# Side-chain replacements in a nanobody modelled against a Pseudomonas HigA2-like protein

Target, a HigA2-like helix-turn-helix domain-containing protein from Pseudomonas: MSLNQEFESVWDAIEPTAGAASVMKIRYMIMSAMIKKCRAFKVSRSVASKTLNIDILRYDQLLAGDIASFNIDELVELSLRIGLNVHVEVLGA

Starting nanobody, numbered sequentially along the chain: QVQLQESGGGLVQAGGSLRLSCAASGSSLEDSSMGWYRQAPGKQREFVAISYGDLTFEAGSVKGRFTISRDNAKNTVYLQMNSLEPEDTAVYYCNVQRDDKRYWGQGTQVTVSA

Folding the sequences together gives this model.
């Protein structure tokens, strides 16, 4: 079973529109990768937050997985600061 | 197959707190979503909170007051409900989504008196 076969996202059950669910799927993908990368850091919270150029409260929100607090624009910008490359493919039917 | 058991509901005065628990039977549900929905009399069931992977998401109406957490070792999800209001009165249902299937608990009643 691959993730590409079905719309099996929990976000389709939560969000009022397919568009909102699609946005949440993208936010989930980027943020999940960022959390995993940040947890692999061998530095203090203070150093990590400076690397991301956000205050420590904002960093704690990220590590807590508070997805509603981060939009796609911010997630893309932050991901680059910690060495992630966000690549987007848009496929037709 | 997943079987869910909710607990922790009850009667509480406005401003009070309750902690709901939902234990899932089966092997590890680490990759599953686990969450809470509620249904007040005469209303449709509505989303409350979800824990999925490393992420949590609470509905806007409860954000800041309700906190979802999970203990993967116990296959249990929790809902800490603080600053309860009469409008929070509902039956609260545990939900697990695995693959293309959704599983529901029997529900636990939460009643918030003025």
């Amino acid at each position: 079973m691959s993730l590409n076969q079905e719309f099996e996202s929990v976000w389709d059950a939560i969000e009022p529109t397919a568009g909102a669910a699609s946005v949440m799927k993208i936010r989930y993908m980027i943020m999940s990768a960022m959390i995993k990368k940040c947890r692999a850091f061998k530095v203090s919270r203070s150093v990590a937050s400076k690397t991301l150029n956000i205050d420590i409260l904002r960093y704690d929100q990220l590590l807590a997985g508070d997805i509603a607090s981060f939009n796609i624009d911010e997630l893309v910008e932050l991901s680059l600061r910690i060495g992630l490359n966000v690549h987007v493919e848009v496929l037709g039917a | 197959q997943v079987q869910l058991q909710e607990s922790g509901g009850g009667l509480v005065q406005a401003g009070g707190s309750l902690r709901l628990s939902c234990a899932a039977s089966g092997s590890s549900l680490e990759d599953s979503s686990m969450g809470w929905y509620r249904q007040a009399p005469g209303k449709q069931r509505e989303f409350v909170a979800i824990s999925y992977g490393d992420l949590t998401f609470e509905a806007g109406s409860v954000k800041g007051r309700f906190t979802i957490s999970r203990d993967n070792a116990k296959n249990t999800v929790y809902l800490q409900m603080n600053s309860l209001e009469p409008e929070d009165t509902a039956v609260y249902y545990c939900n697990v989504q695995r693959d293309d299937k959704r599983y529901w608990g029997q529900g636990t009643q939460v009643t918030v008196s003025a």

All structures and outcomes are computed rather than measured, so each statement about binding is a prediction from a modelled interface.

Mutant 1. Leu55Lys (CDR2) with Arg102Ile (CDR3) is inferior by the score to the starting nanobody, which remains the parent sequence. Neither molecule is placed on the target with confidence, so contacts cannot explain the difference.

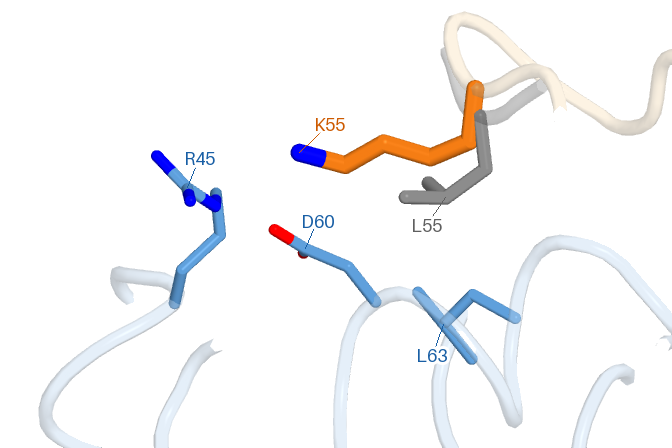
Leu55Lys near target Arg45, Asp60 and Leu63, with the old binder laid onto the new pose (old side chain gray, new one orange, target residues blue). Throughout, dashed lines are the polar contacts of just the one model drawn; only those that persist from model to model count as bonds in the text.

Mutant 2. Leu55Asn with Gln97Thr (CDR3) is disfavored by the calculation. Position 55 becomes polar and position 97 shorter, but the binding mode is still too uncertain to assign either an effect.

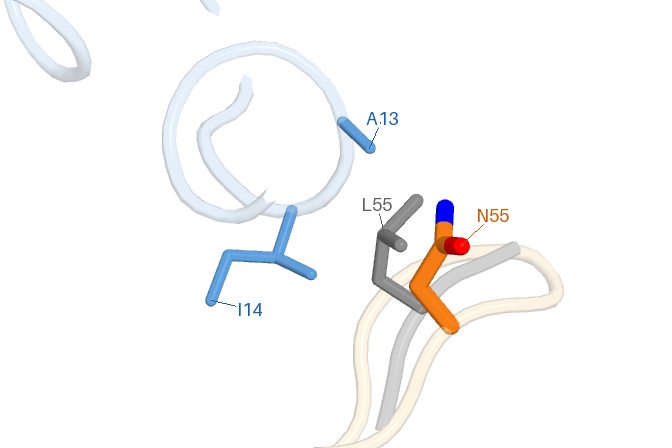
Leu55Asn near target Ala13 and Ile14, with the old binder laid onto the new pose.

Mutant 3. Ser33Asn (CDR1) with Asp54Ser (CDR2) is predicted to be damaging. The pair removes a negative charge from CDR2, but no reliable complex emerges to show whether that matters.

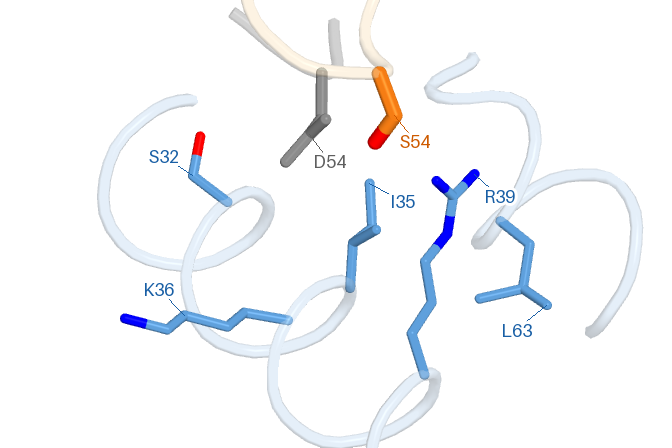
Asp54Ser with target Ser32, Ile35, Lys36, Arg39 and Leu63.

Mutant 4. Thr56Ile (CDR2) with Asp100Leu (CDR3) is expected to enhance affinity and becomes the parent sequence. A well-defined complex now appears, in which the backbone of Ile56 hydrogen-bonds to that of target Gly65 and Ile67, and Leu100 rests against target Phe7 and Glu8. Isoleucine may favor the extended conformation such pairing needs, and leucine plausibly suits an aromatic neighbor better than aspartate does. Their contributions cannot be separated.

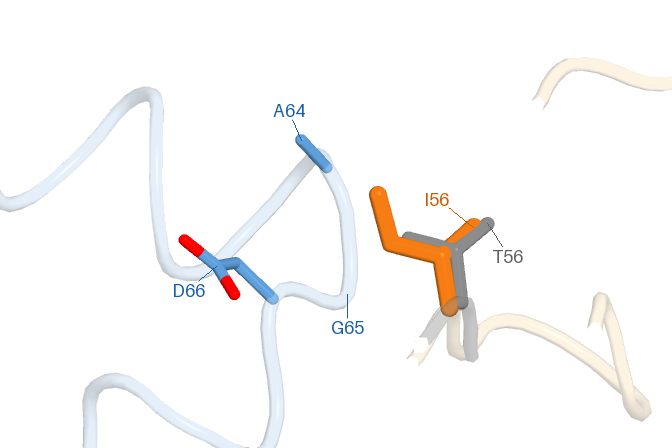
Thr56Ile beside target Ala64, Gly65 and Asp66.

Mutant 5. Ile56Thr with Leu100Asn is inferior by the score. With both positions polar again, the backbone pairing and the CDR3 packing can no longer be established. Threonine has the same backbone groups as isoleucine, so any effect at position 56 is probably indirect.

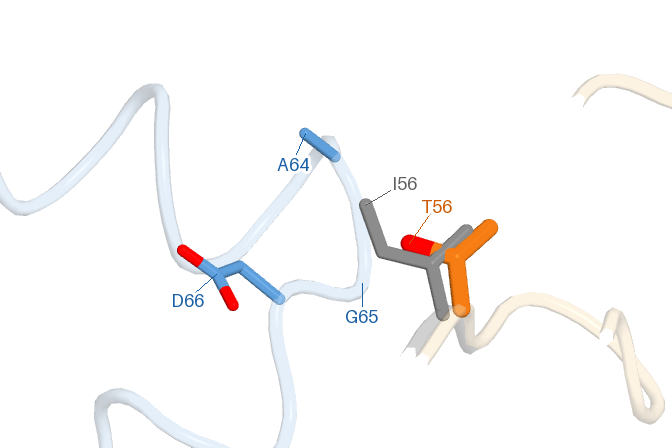
Ile56Thr beside target Ala64, Gly65 and Asp66.

Mutant 6. Phe57Ala (CDR2) with Lys101His (CDR3) is expected to reduce affinity sharply. In the parent sequence, Phe57 lies against a hydrophobic patch of target Trp11, Ile14, Met24, Ile67 and Ala68, whereas Lys101 has no persistent partner. The mutant lacks a dependable placement, and loss of the ring is the likelier cause.

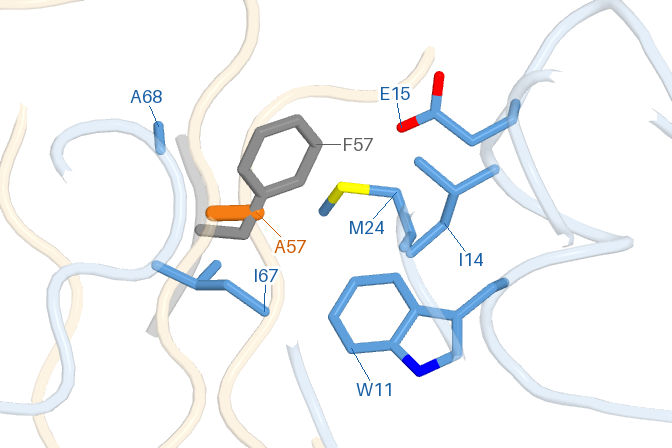
Phe57Ala, laid onto the earlier pose, with target Trp11, Ile14, Met24, Ile67 and Ala68.

Mutant 7. The calculation strongly disfavors Ile56Thr with Phe57Trp. The replacements alter both the backbone-pairing residue and its neighbor on the hydrophobic patch, and the docking becomes uncertain. Tryptophan may be too large here, although Thr56 could also be responsible.

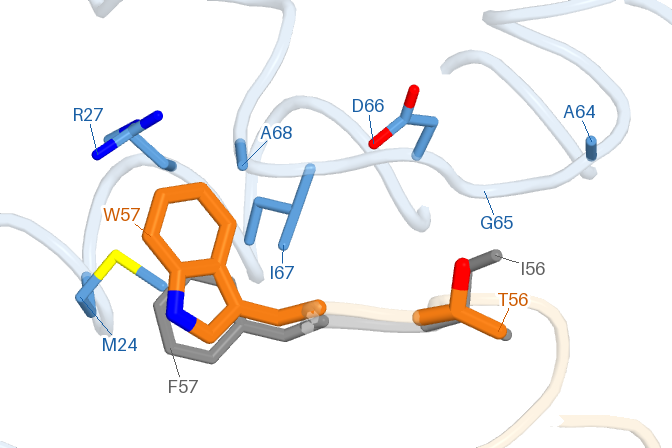
Phe57Trp and Ile56Thr, laid onto the earlier pose, with target Met24, Gly65, Asp66, Ile67 and Ala68.

Mutant 8. Leu55Phe with Gln97Lys is predicted to be severely damaging. In the parent sequence, Leu55 fits among target Tyr28, Met31, Ser32, Gly65 and Ile67, and Gln97 touches target Val10. No clear binding mode survives, perhaps because the ring crowds its site or because lysine brings charge to a nonpolar contact.

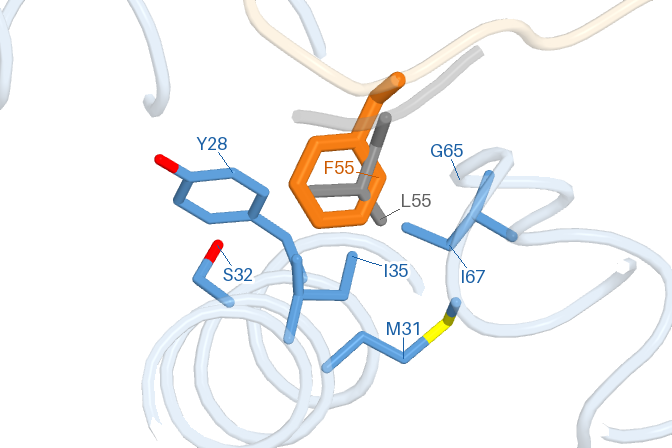
Leu55Phe among target Tyr28, Met31, Ser32, Ile35, Gly65 and Ile67.

Mutant 9. Asp54Gln with Phe57Trp is far inferior by the score. Asp54 of the parent sequence contacts target Ile35 and forms salt bridges with Lys36 and Arg39, which neutral glutamine cannot reproduce. The complex is again poorly defined, and the recurrence of Trp57 adds to the suspicion that it fits badly.

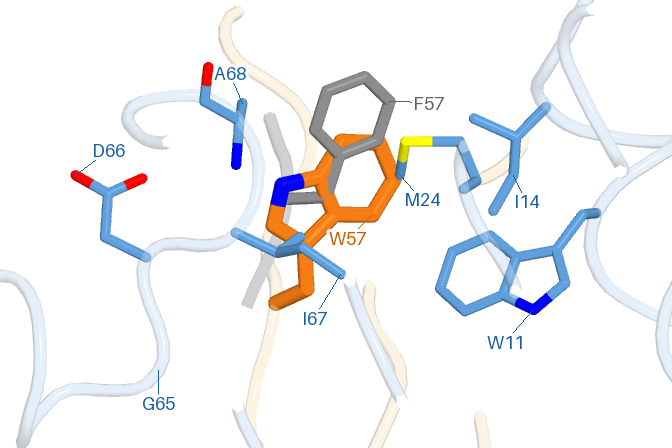
Phe57Trp with target Trp11, Ile14, Met24, Ile67 and Ala68.

Mutant 10. Asp54Tyr with Leu55Val is strongly favored by the calculation, and both replacements are carried forward. Tyr54 gives up the salt bridges and instead lies along the target helix at Ser32, Ile35, Lys36 and Arg39. Val55 retains target Tyr28, Met31, Gly65 and Ile67, and exchanges Ser32 for Trp11. An aromatic ring can cover the aliphatic stems of lysine and arginine, and the smaller valine may seat the loop more snugly. Whichever contributes more, a negative charge at position 54 appears dispensable.

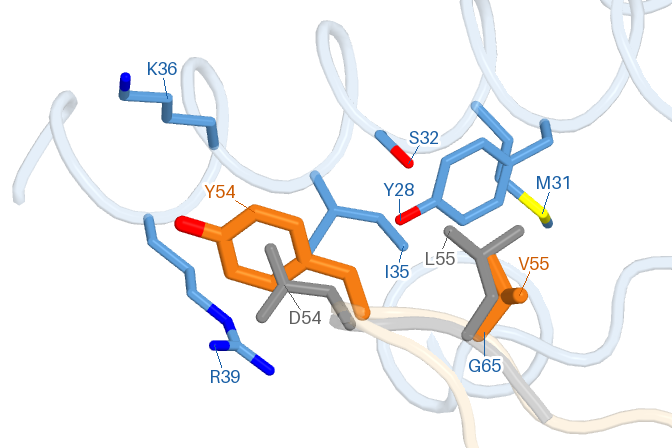
Leu55Val and Asp54Tyr with target Tyr28, Met31, Ser32, Ile35, Lys36 and Arg39.

Mutant 11. For Gly53Glu (CDR2) with Phe57Glu, a large loss of affinity is expected. Gly53 only grazes target Tyr28 in the parent sequence, whereas Phe57 covers the hydrophobic patch. Burying a carboxylate there would be costly and could explain why the mutant finds no reliable position, though adding a side chain at 53 may also disturb the loop.

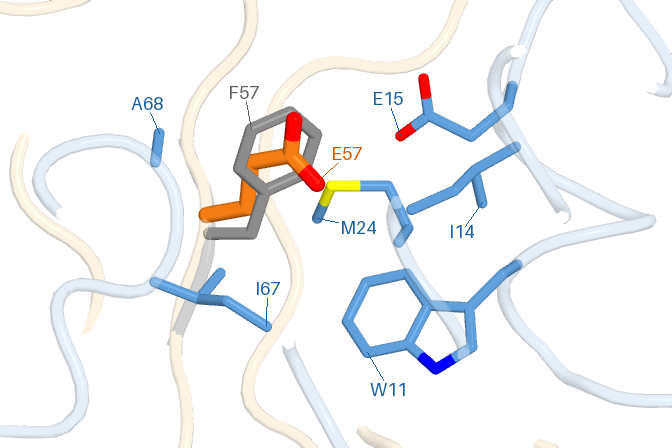
Phe57Glu with target Trp11, Ile14, Glu15, Met24, Ile67 and Ala68.

Mutant 12. Leu100Phe is predicted to be tolerated, with essentially no change, and the parent sequence is kept. Leu100 by now only brushes target Gln5 to Glu8, and phenylalanine makes similarly faint contact with Phe7 alone. Binder Ile50 gains contact with target Val10, but the added bulk brings no evident benefit.

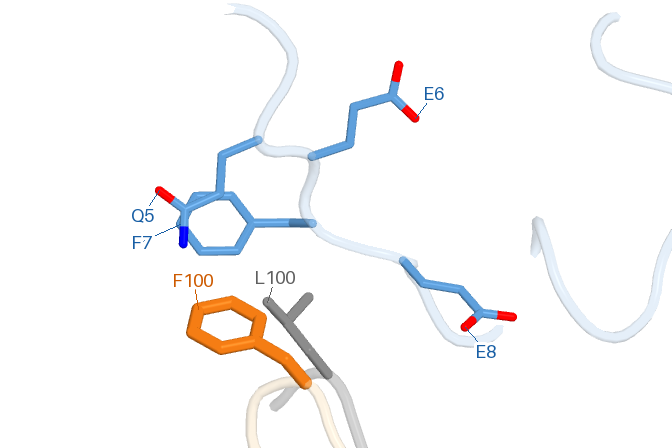
Leu100Phe near target Gln5, Glu6, Phe7 and Glu8.

Mutant 13. Val55Trp is heavily disfavored by the calculation. Valine is surrounded by target Trp11, Tyr28, Met31, Gly65 and Ile67, and this replacement alone leaves the complex ill-defined. The site probably has no room for a large ring, consistent with the result for Phe55 in mutant 8.

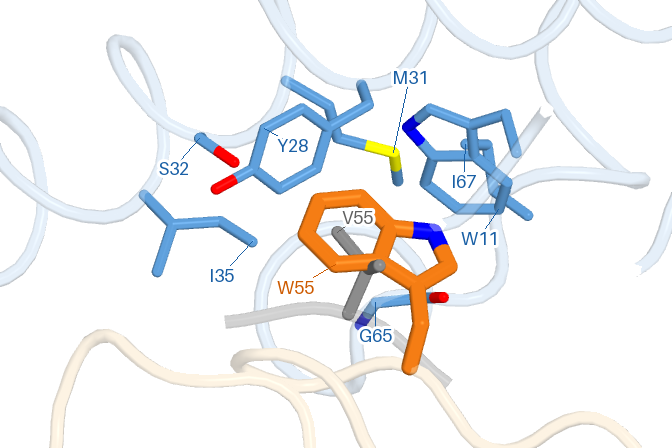
Val55Trp among target Trp11, Tyr28, Met31, Gly65 and Ile67.

Mutant 14. Tyr54Arg with Ile56Leu is predicted to be highly damaging. Neither the helix packing of Tyr54 nor the backbone pairing of Ile56 is recovered with confidence. Arginine would bring positive charge toward target Lys36 and Arg39, and leucine lacks the β-branching that may help keep the backbone extended.

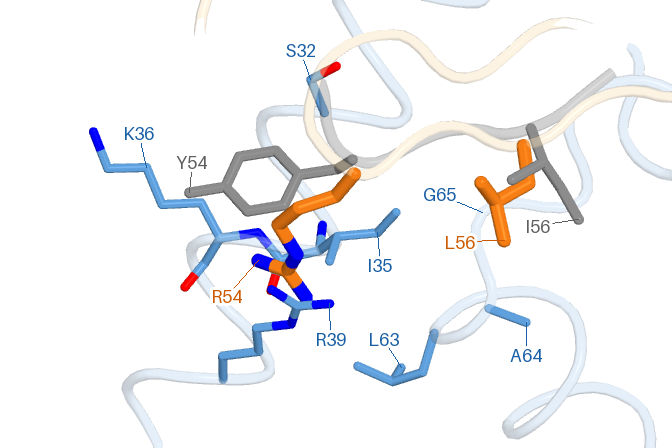
Tyr54Arg and Ile56Leu, laid onto the earlier pose, with target Ser32, Ile35, Lys36, Arg39 and Gly65.

Mutant 15. Tyr52Lys (CDR2) with Tyr54Arg is expected to reduce affinity greatly. Tyr52 of the parent sequence sits against target Val10, Trp11 and Tyr28, a largely nonpolar surface ill suited to lysine. The mutant has no trustworthy placement, and repulsion at Arg54 may contribute here too.

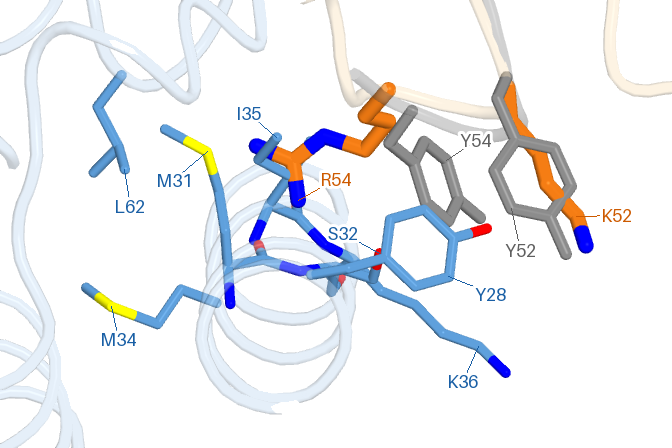
Tyr54Arg and Tyr52Lys, laid onto the earlier pose, with target Tyr28, Met31, Ser32, Ile35 and Lys36.

Mutant 16. By the score, Ser33His with Tyr54Trp is inferior to the parent sequence. His33 touches target Val10 as serine does, while Trp54 keeps target Ile35 and Arg39 but loses Ser32 and Lys36. Binder Ile50 also gains contact with Val10 as Gln97 loses it. Tryptophan may match the helix less well than tyrosine, although an effect of His33 is not excluded.

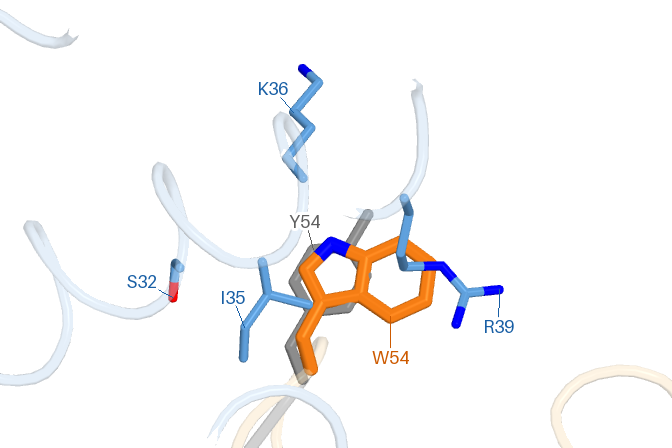
Tyr54Trp with target Ser32, Ile35, Lys36 and Arg39.

Mutant 17. Leu100Ile is predicted to be advantageous and is retained. Where leucine merely skims the target's N-terminal segment, isoleucine packs against Glu6 and Phe7. Elsewhere on the binder, Gln97 gains a hydrogen bond to the backbone of target Phe7, Arg45 reaches target Leu3, and Ile50 meets target Val10. Since phenylalanine brings no gain at this position, shape probably matters more than size.

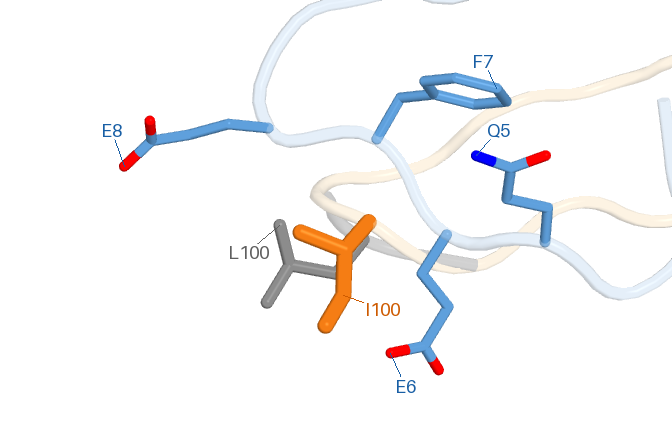
Leu100Ile near target Gln5, Glu6, Phe7 and Glu8.

Mutant 17 is the best design overall. It carries Asp54Tyr, Leu55Val, Thr56Ile and Asp100Ile, is far superior to the starting nanobody by the score, and has a confidently predicted interface.

Final sequence: QVQLQESGGGLVQAGGSLRLSCAASGSSLEDSSMGWYRQAPGKQREFVAISYGYVIFEAGSVKGRFTISRDNAKNTVYLQMNSLEPEDTAVYYCNVQRDIKRYWGQGTQVTVSA

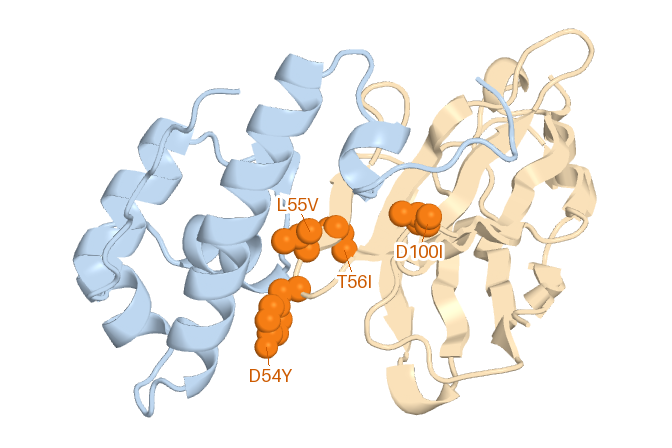
The final complex, with the target pale blue, the binder pale orange and side chains that differ from the start shown as orange spheres.

The predictions favor an interface centered on a largely hydrophobic CDR2. Tyr52 covers target Val10, Trp11 and Tyr28, and Tyr54 lies along the helix from target Ser32 to Arg39. Position 55 suits a compact aliphatic residue such as valine. Ile56 pairs its backbone with target Gly65 and Ile67, and Phe57 occupies the patch around target Trp11, Ile14 and Met24.

CDR3 and the framework support this core. Isoleucine is the preferred residue among those tried at position 100, and with Gln97, Arg102, Trp104 and Arg45 it holds the target's N-terminal segment around Leu3 and Phe7. Binder Lys63 forms a salt bridge with target Asp66, while binder Glu58 places a like charge near the same residue, an untested possible liability.

The predictions argue most directly against a large ring at position 55. Evidence from paired replacements also disfavors positive charge at 52 or 54, tryptophan at 54, threonine or leucine at 56, a small, charged or larger residue at 57, and aspartate or asparagine at 100. Overall, they favor nonpolar and aromatic side chains closely matched to the space available.